# Varying a minibinder against a thioesterase surface

The binder covers a stretch of β-sheet, where serines and threonines lie beside valines and a phenylalanine, along with an adjoining loop. This surface belongs to a thioesterase domain-containing protein from Alphaproteobacteria, and the 94-residue binder meets it with helices 2 and 3.

Target sequence: MDNKKTNTDFLDNGYSIPYPEDPFEMNSGPFYVGEGNNGETIVSLEVTRTQCNSGLVAHGGLLMTLADLAVCHEAIKNLENVRALTVSLTANFLKPADEGTLLKAFPKINHRTKRTAFMEAYILADEEKVFTCTSVIRLISSA

Starting binder: SNISDVSDEQLLAVIKKYREKGKLKDSDPKEEPESVQEFIETIKAFLSQTEEEYEKNGGKLSEDDEEFLKDVLNYYGKGVSVEEFLEAVKEALQ

Computed backbone of the complex, before any changes:
Amino acid sequence: MDNKKTNTDFLDNGYSIPYPEDPFEMNSGPFYVGEGNNGETIVSLEVTRTQCNSGLVAHGGLLMTLADLAVCHEAIKNLENVRALTVSLTANFLKPADEGTLLKAFPKINHRTKRTAFMEAYILADEEKVFTCTSVIRLISSA
Amino acid sequence: SNISDVSDEQLLAVIKKYREKGKLKDSDPKEEPESVQEFIETIKAFLSQTEEEYEKNGGKLSEDDEEFLKDVLNYYGKGVSVEEFLEAVKEALQ
Repeated sequence: MDNKKTNTDFLDNGYSIPYPEDPFEMNSGPFYVGEGNNGETIVSLEVTRTQCNSGLVAHGGLLMTLADLAVCHEAIKNLENVRALTVSLTANFLKPADEGTLLKAFPKINHRTKRTAFMEAYILADEEKVFTCTSVIRLISSA
Repeated sequence: SNISDVSDEQLLAVIKKYREKGKLKDSDPKEEPESVQEFIETIKAFLSQTEEEYEKNGGKLSEDDEEFLKDVLNYYGKGVSVEEFLEAVKEALQ
């Protein structure tokens, strides 16, 4: 009995893969970007066995990658010809997330200038907060 | 010594000095751990990334690096200039 979403379920529900050219995100994910009921950005995936540590919980590196993608995407999604470069990301790992759980990352812009974004994010596993972070991102023109 | 050699302890001393002068954001000490850590890590990463170009240009940041550092100092600090901050880091390294 499997109540969890598949890759096809994400795509059929308006989610998309934001950066299909990114080899690390594609190999470690894929990760799916969508919107919640209030228009908020959500980056999501269902945890697979290969994304777990030996205890069969989501690897800390998976959570870091999900958070980094989430804050970078949120920082630039409404900007043209801008790349995000993560300068720092400080994380707190609060609870484990088991294999097969649905992860949702919620990024937020705390402050943004022309060239810098100060971000935060949290990750829910099914409905429990498992991770928080802050991040500072350079916004680089790709003109 | 290179500006990227500044330690966490040295940066904390710089931060404390500027907080005593009221030049960094006045935060409830109970709220400081994450913002202070993010500030420290951002500064360390920035100094490491910029060091080569900084030394090549005779101890001057590029315009892009200067504006980035200004944004970071404005977000975490109150009125600290890039020049004042870099001088404080250099002093801490001596």

Every structure and effect described here is a computed prediction, and binding has not been measured. Each design is compared with the baseline, the best design so far. Residues belong to the binder unless marked as the target's.

## Helix 3 at the target loop

Problem: D71 hydrogen-bonds to target T113 and T116 and rests against both. What does D71V do?

Solution: The model rates this design less likely to bind, so the baseline stands. No reliable pose emerges, but valine's inability to form those bonds is a plausible cause.

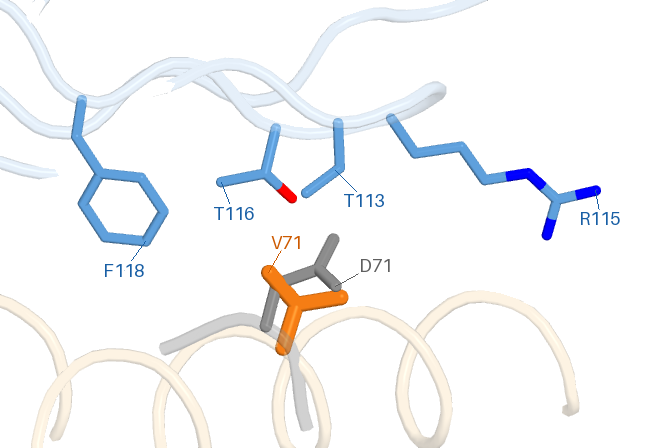
D71V near target T113 and T116, with the old side chain gray, the new one orange and target residues blue. Throughout, dashed lines are the polar contacts of just the one model drawn; some don't hold up in repeat predictions, and the text doesn't count them.

Problem: How does D71E fare against the same two threonines?

Solution: Predicted binding becomes less likely, and the aspartate stays. E71 keeps both bonds and reaches the backbone of target R115 and T116, but D64 loses its backbone hydrogen bond to target R138. The extra methylene may displace the helix.

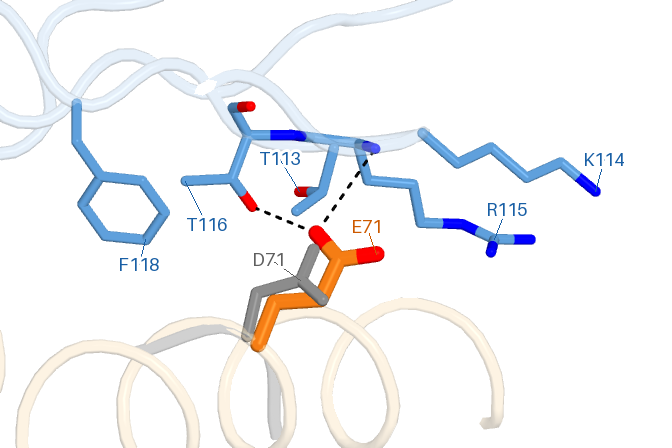
D71E beside target T113, R115 and T116.

Problem: E67 lies against target R115 and forms a salt bridge with it. What follows from E67D?

Solution: The prediction hardly moves, and the baseline is kept. D67 still touches the arginine without the salt bridge, which suggests that this charge pair adds little.

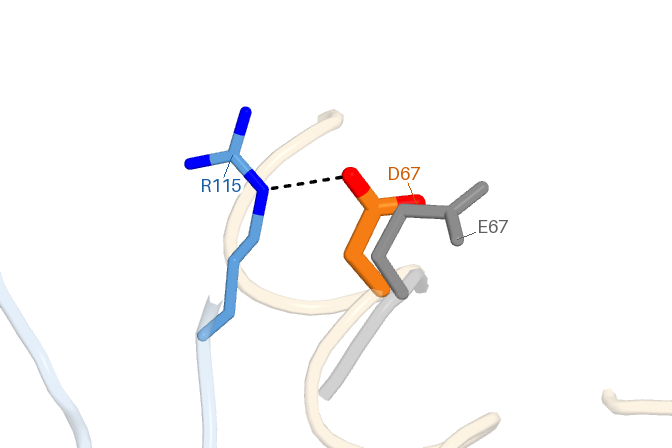
E67D beside target R115.

## Helix 2 on the polar strands

Problem: E38 hydrogen-bonds to target S88, T90 and T134 and lies along target T134, S135 and V136. What happens with E38T?

Solution: By the model, this design is more likely to bind, and it becomes the baseline. T38 bonds to target T90 and T134, while Q37 gains contact with target T90 and Y76 with target V136. A neutral side chain probably satisfies these hydroxyls without the cost of burying a charge.

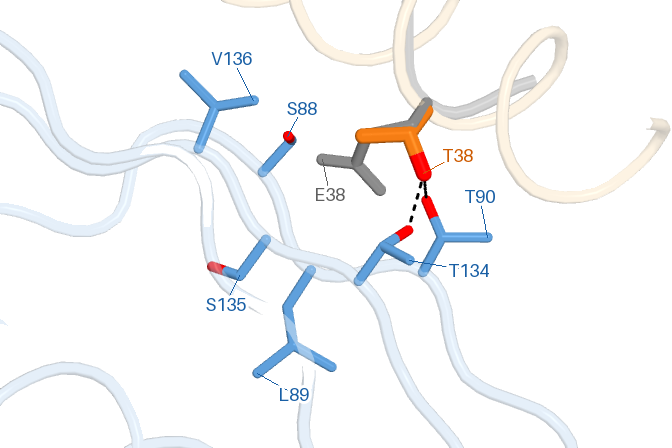
E38T among target S88, T90, T134 and V136.

Problem: E41 only grazes target S88 and T90. Does E41S matter?

Solution: Binding is predicted to be about as likely, and E41 stays. Serine is just as peripheral, and Y76 slips off target V136 at no evident cost.

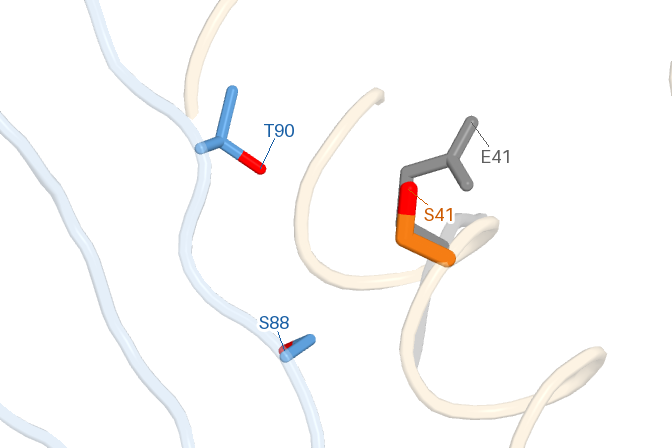
E41S near target S88 and T90.

Problem: Q37 rests on target T90. What is the effect of Q37K?

Solution: The model sees little difference, so glutamine remains. Lysine makes the same contact, presumably through its similar carbon stem, while Y76 leaves target V136.

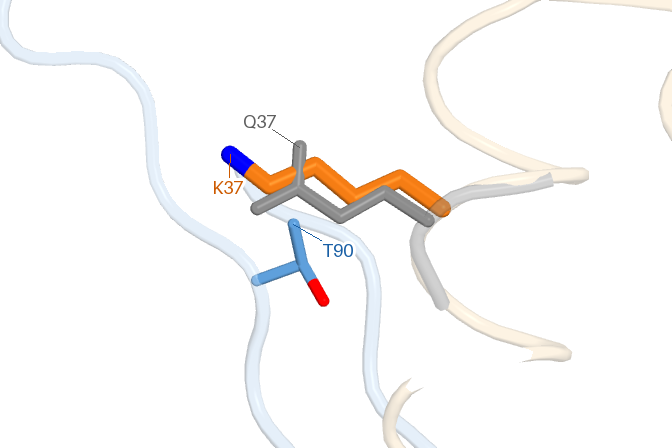
Q37K beside target T90.

Problem: E34 sits against target T134. How does E34S compare?

Solution: It comes out roughly level in the model and is not adopted. Serine scarcely reaches that threonine and Y76 loses target V136, so neither contact seems essential.

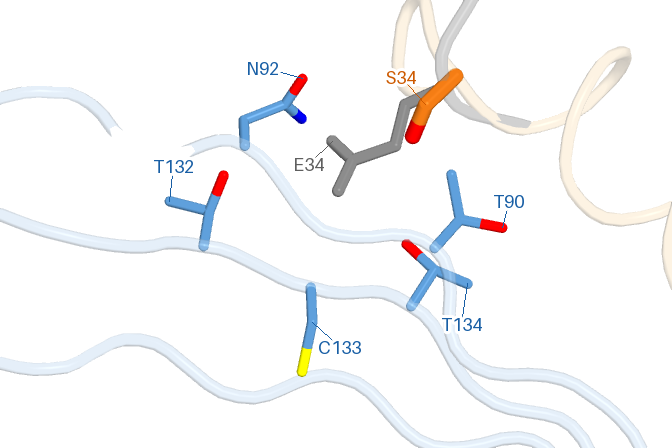
E34S near target T90, N92 and T134.

## Both helices across the sheet

Problem: Y76 leans on target F118 and V136. What does Y76V change?

Solution: The design is far less likely to bind, by the model, and tyrosine stays. V76 has no lasting target contact, and T38 loses its bond to target T90. Valine is probably too short to reach the phenylalanine, and it also suits helices less well.

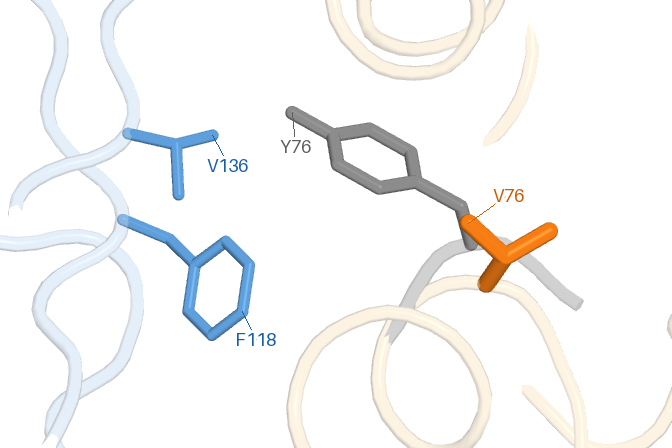
Y76V near target F118 and V136.

Problem: T38 hydrogen-bonds to target T90 and T134. What comes of T38L?

Solution: The modelled chance of binding falls, so threonine is retained. Leucine spreads over target S88, L89 and T134 through V136 without hydrogen bonds, and the contacts that Q37 and Y76 gained with E38T disappear. Broader packing apparently cannot replace polar partners for these hydroxyls.

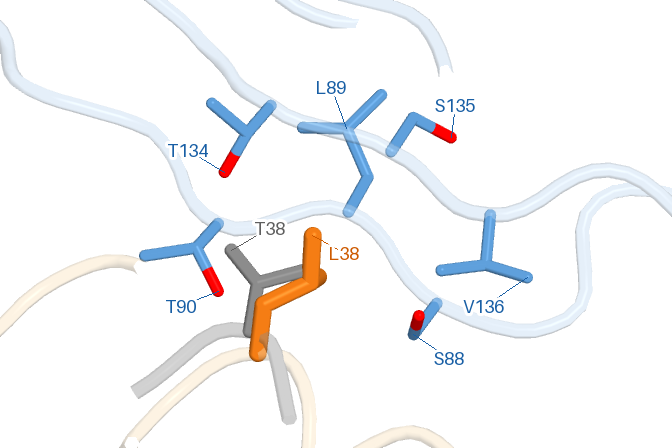
T38L among target S88, L89, T90 and T134.

Problem: With E34 lying against target T134, what does E34N do?

Solution: The predicted outlook is much the same, and the baseline holds. Asparagine only brushes target T90 and N92, and Y76 parts from target V136. Position 34 looks tolerant.

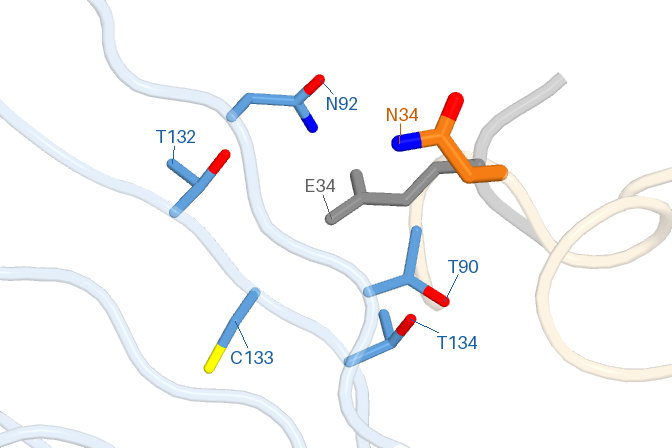
E34N near target T90, N92 and T134.

Problem: Y75 nestles against target H111 and F118. How does Y75L fare?

Solution: Binding becomes far less likely in the model, and the mutation is dropped. The pose is too uncertain to give contacts, but leucine may be a poor substitute for a flat ring against two aromatic side chains.

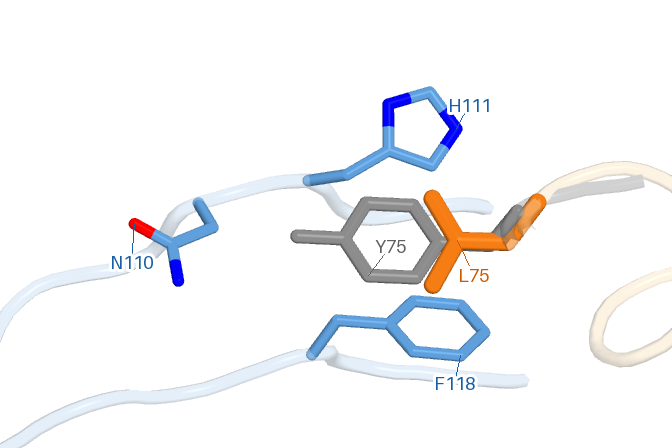
Y75L near target N110, H111 and F118.

Problem: T38 has target T90 and T134 as hydrogen-bond partners. What about T38Q?

Solution: The model finds the two about equally likely to bind, and T38 remains. Glutamine bonds to target S88, T90 and T134, much as the starting glutamate does. This points to charge, more than length, as the glutamate's drawback.

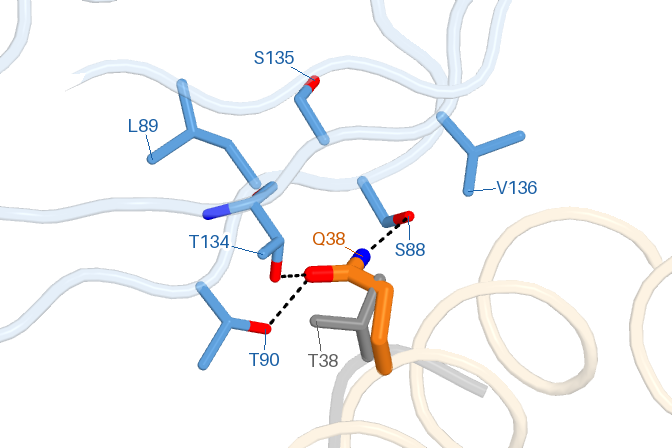
T38Q among target S88, T90 and T134.

Problem: F46 makes only glancing contact with target V87 and R138. What results from F46R?

Solution: This design is predicted to be far less likely to bind and is set aside. It has no dependable pose, and the faint original contacts do not explain the drop. Arginine might disrupt the binder's own packing or repel target R138.

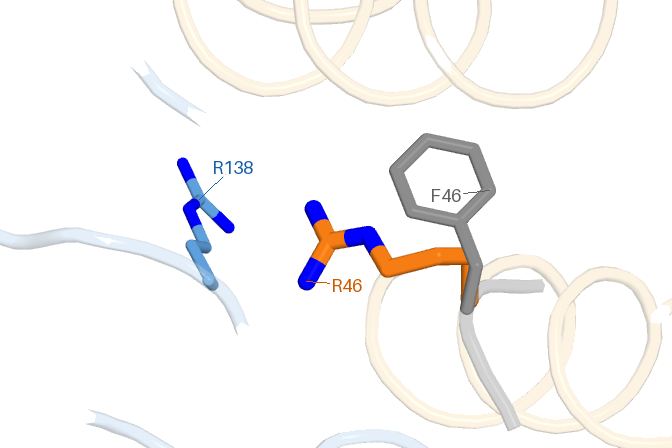
F46R near target R138.

## Binder loops and the polar contacts

Problem: S27, in a loop, has no consistent contact with the target. What does S27L do?

Solution: The model makes binding more likely, and S27L joins E38T in the baseline. Leucine has no stable target contact either, and Y76 loses target V136, so the contacts do not explain the gain. An effect on the binder's fold is possible.

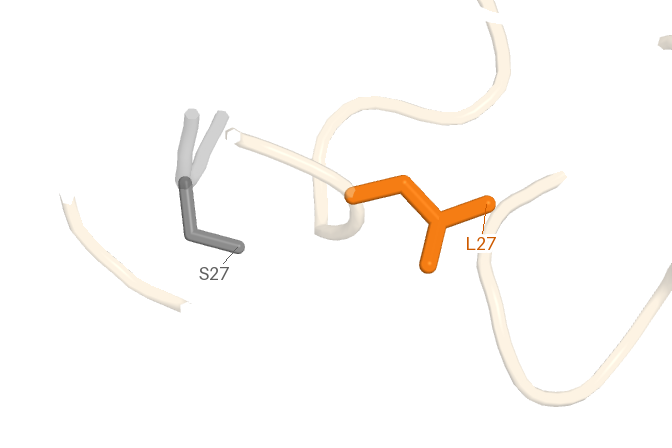
S27L with the old binder laid onto the new pose and no target residue close enough to draw.

Problem: In this baseline, E41 touches target T90 and hydrogen-bonds to it. How does E41S fare here?

Solution: The computed likelihood of binding is about the same, and glutamate stays. Serine merely skims target S88 and T90, suggesting that the bond is dispensable.

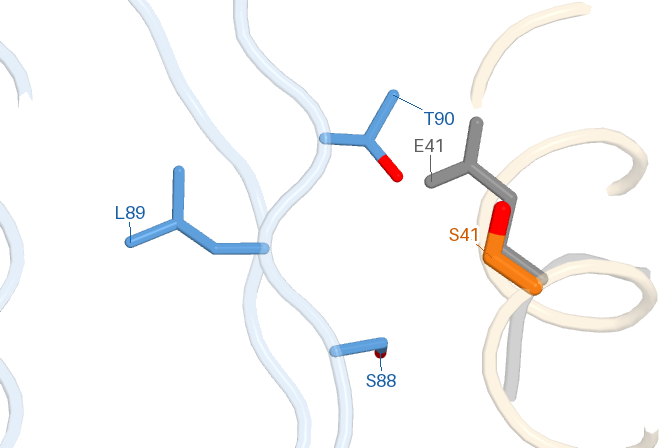
E41S near target S88, L89 and T90.

Problem: K78 lies in a loop and makes no persistent target contact. What happens with K78G?

Solution: The design is more likely to bind, according to the model, and is carried forward. Glycine adds no contact to account for this. Its flexible backbone may ease the turn after helix 3.

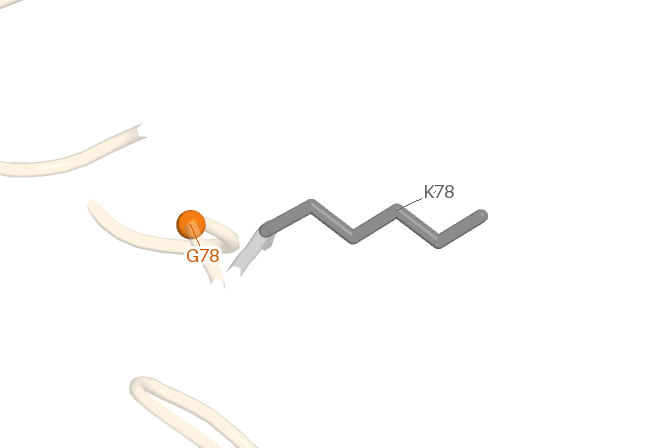
K78G, with no target residue close enough to draw.

Problem: E34 now hydrogen-bonds to target N92. What is the effect of E34N in this setting?

Solution: Little changes in the prediction, so E34 is kept. Asparagine hardly reaches target N92, implying that this bond contributes little.

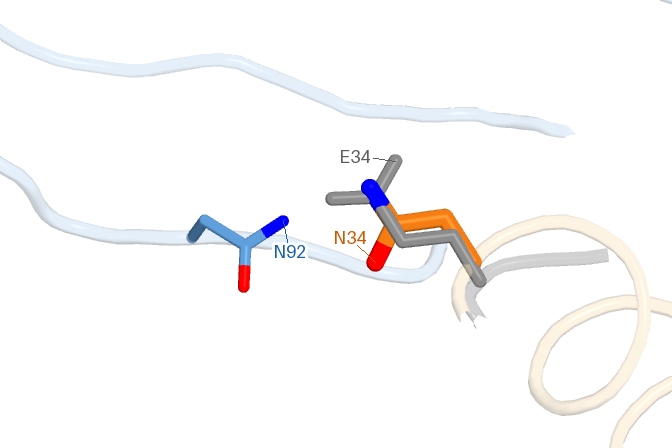
E34N near target N92.

Problem: D71 still contacts and hydrogen-bonds to target T113 and T116. How does D71I compare?

Solution: By the model, it is far less likely to bind, and the baseline stands. Isoleucine touches target T116 and F118 but makes neither bond. D64 also loses its backbone bond to target R138, and E67 comes off target R115. Taken with valine and glutamate, this suggests a need for a short polar side chain.

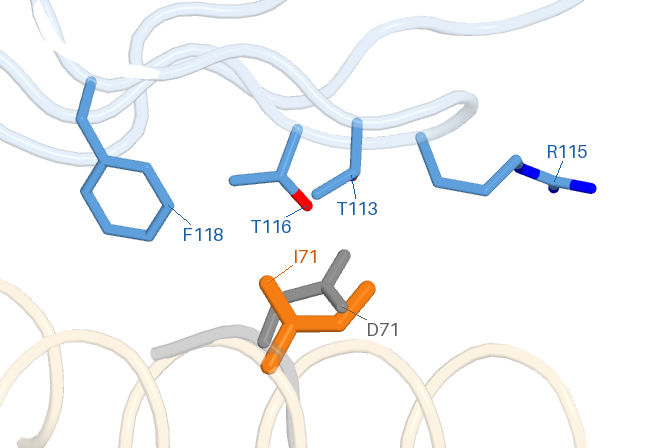
D71I among target T113, R115, T116 and F118.

## What this target wants from a binder

The best design combines S27L, E38T and K78G. The model rates it far more likely to bind than the start and is confident of its interface.

Best sequence: SNISDVSDEQLLAVIKKYREKGKLKDLDPKEEPESVQTFIETIKAFLSQTEEEYEKNGGKLSEDDEEFLKDVLNYYGGGVSVEEFLEAVKEALQ

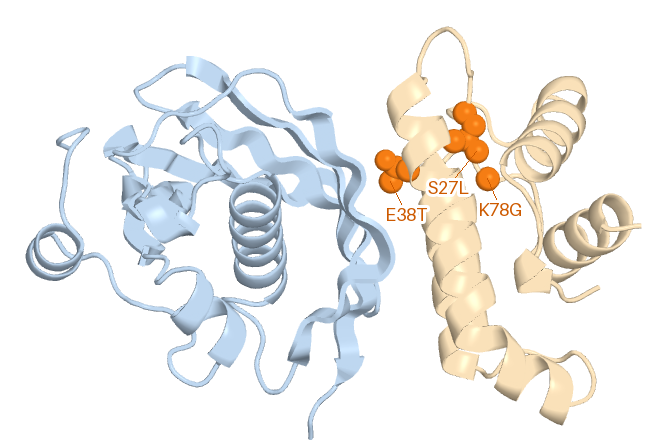
The whole complex, with the target pale blue, the binder pale orange and side chains that differ from the start as orange spheres.

On helix 3, the predictions favor aspartate at 71 for target T113 and T116, and tyrosine at 75 against target H111 and F118. They also favor keeping Y76, although it is not among the best design's steady contacts. On helix 2, they favor neutral, polar threonine or glutamine at 38, facing target T90 and T134. F46, L27 and G78 are preferred too, perhaps through the binder's own structure.

Other contacts are modelled but untested by mutation. F68 covers target V87, T116, V136 and R138, while A45 and V72 meet target V87 and F118 respectively. T42 bonds to target S88, and D64 and D65 pair with target R115 and R138.

Positions 34, 37, 41 and 67 tolerate the polar replacements tried. The predictions disfavor glutamate or leucine at 38, arginine at 46, a longer or hydrophobic side chain at 71, and smaller aliphatic residues in place of Y75 and Y76.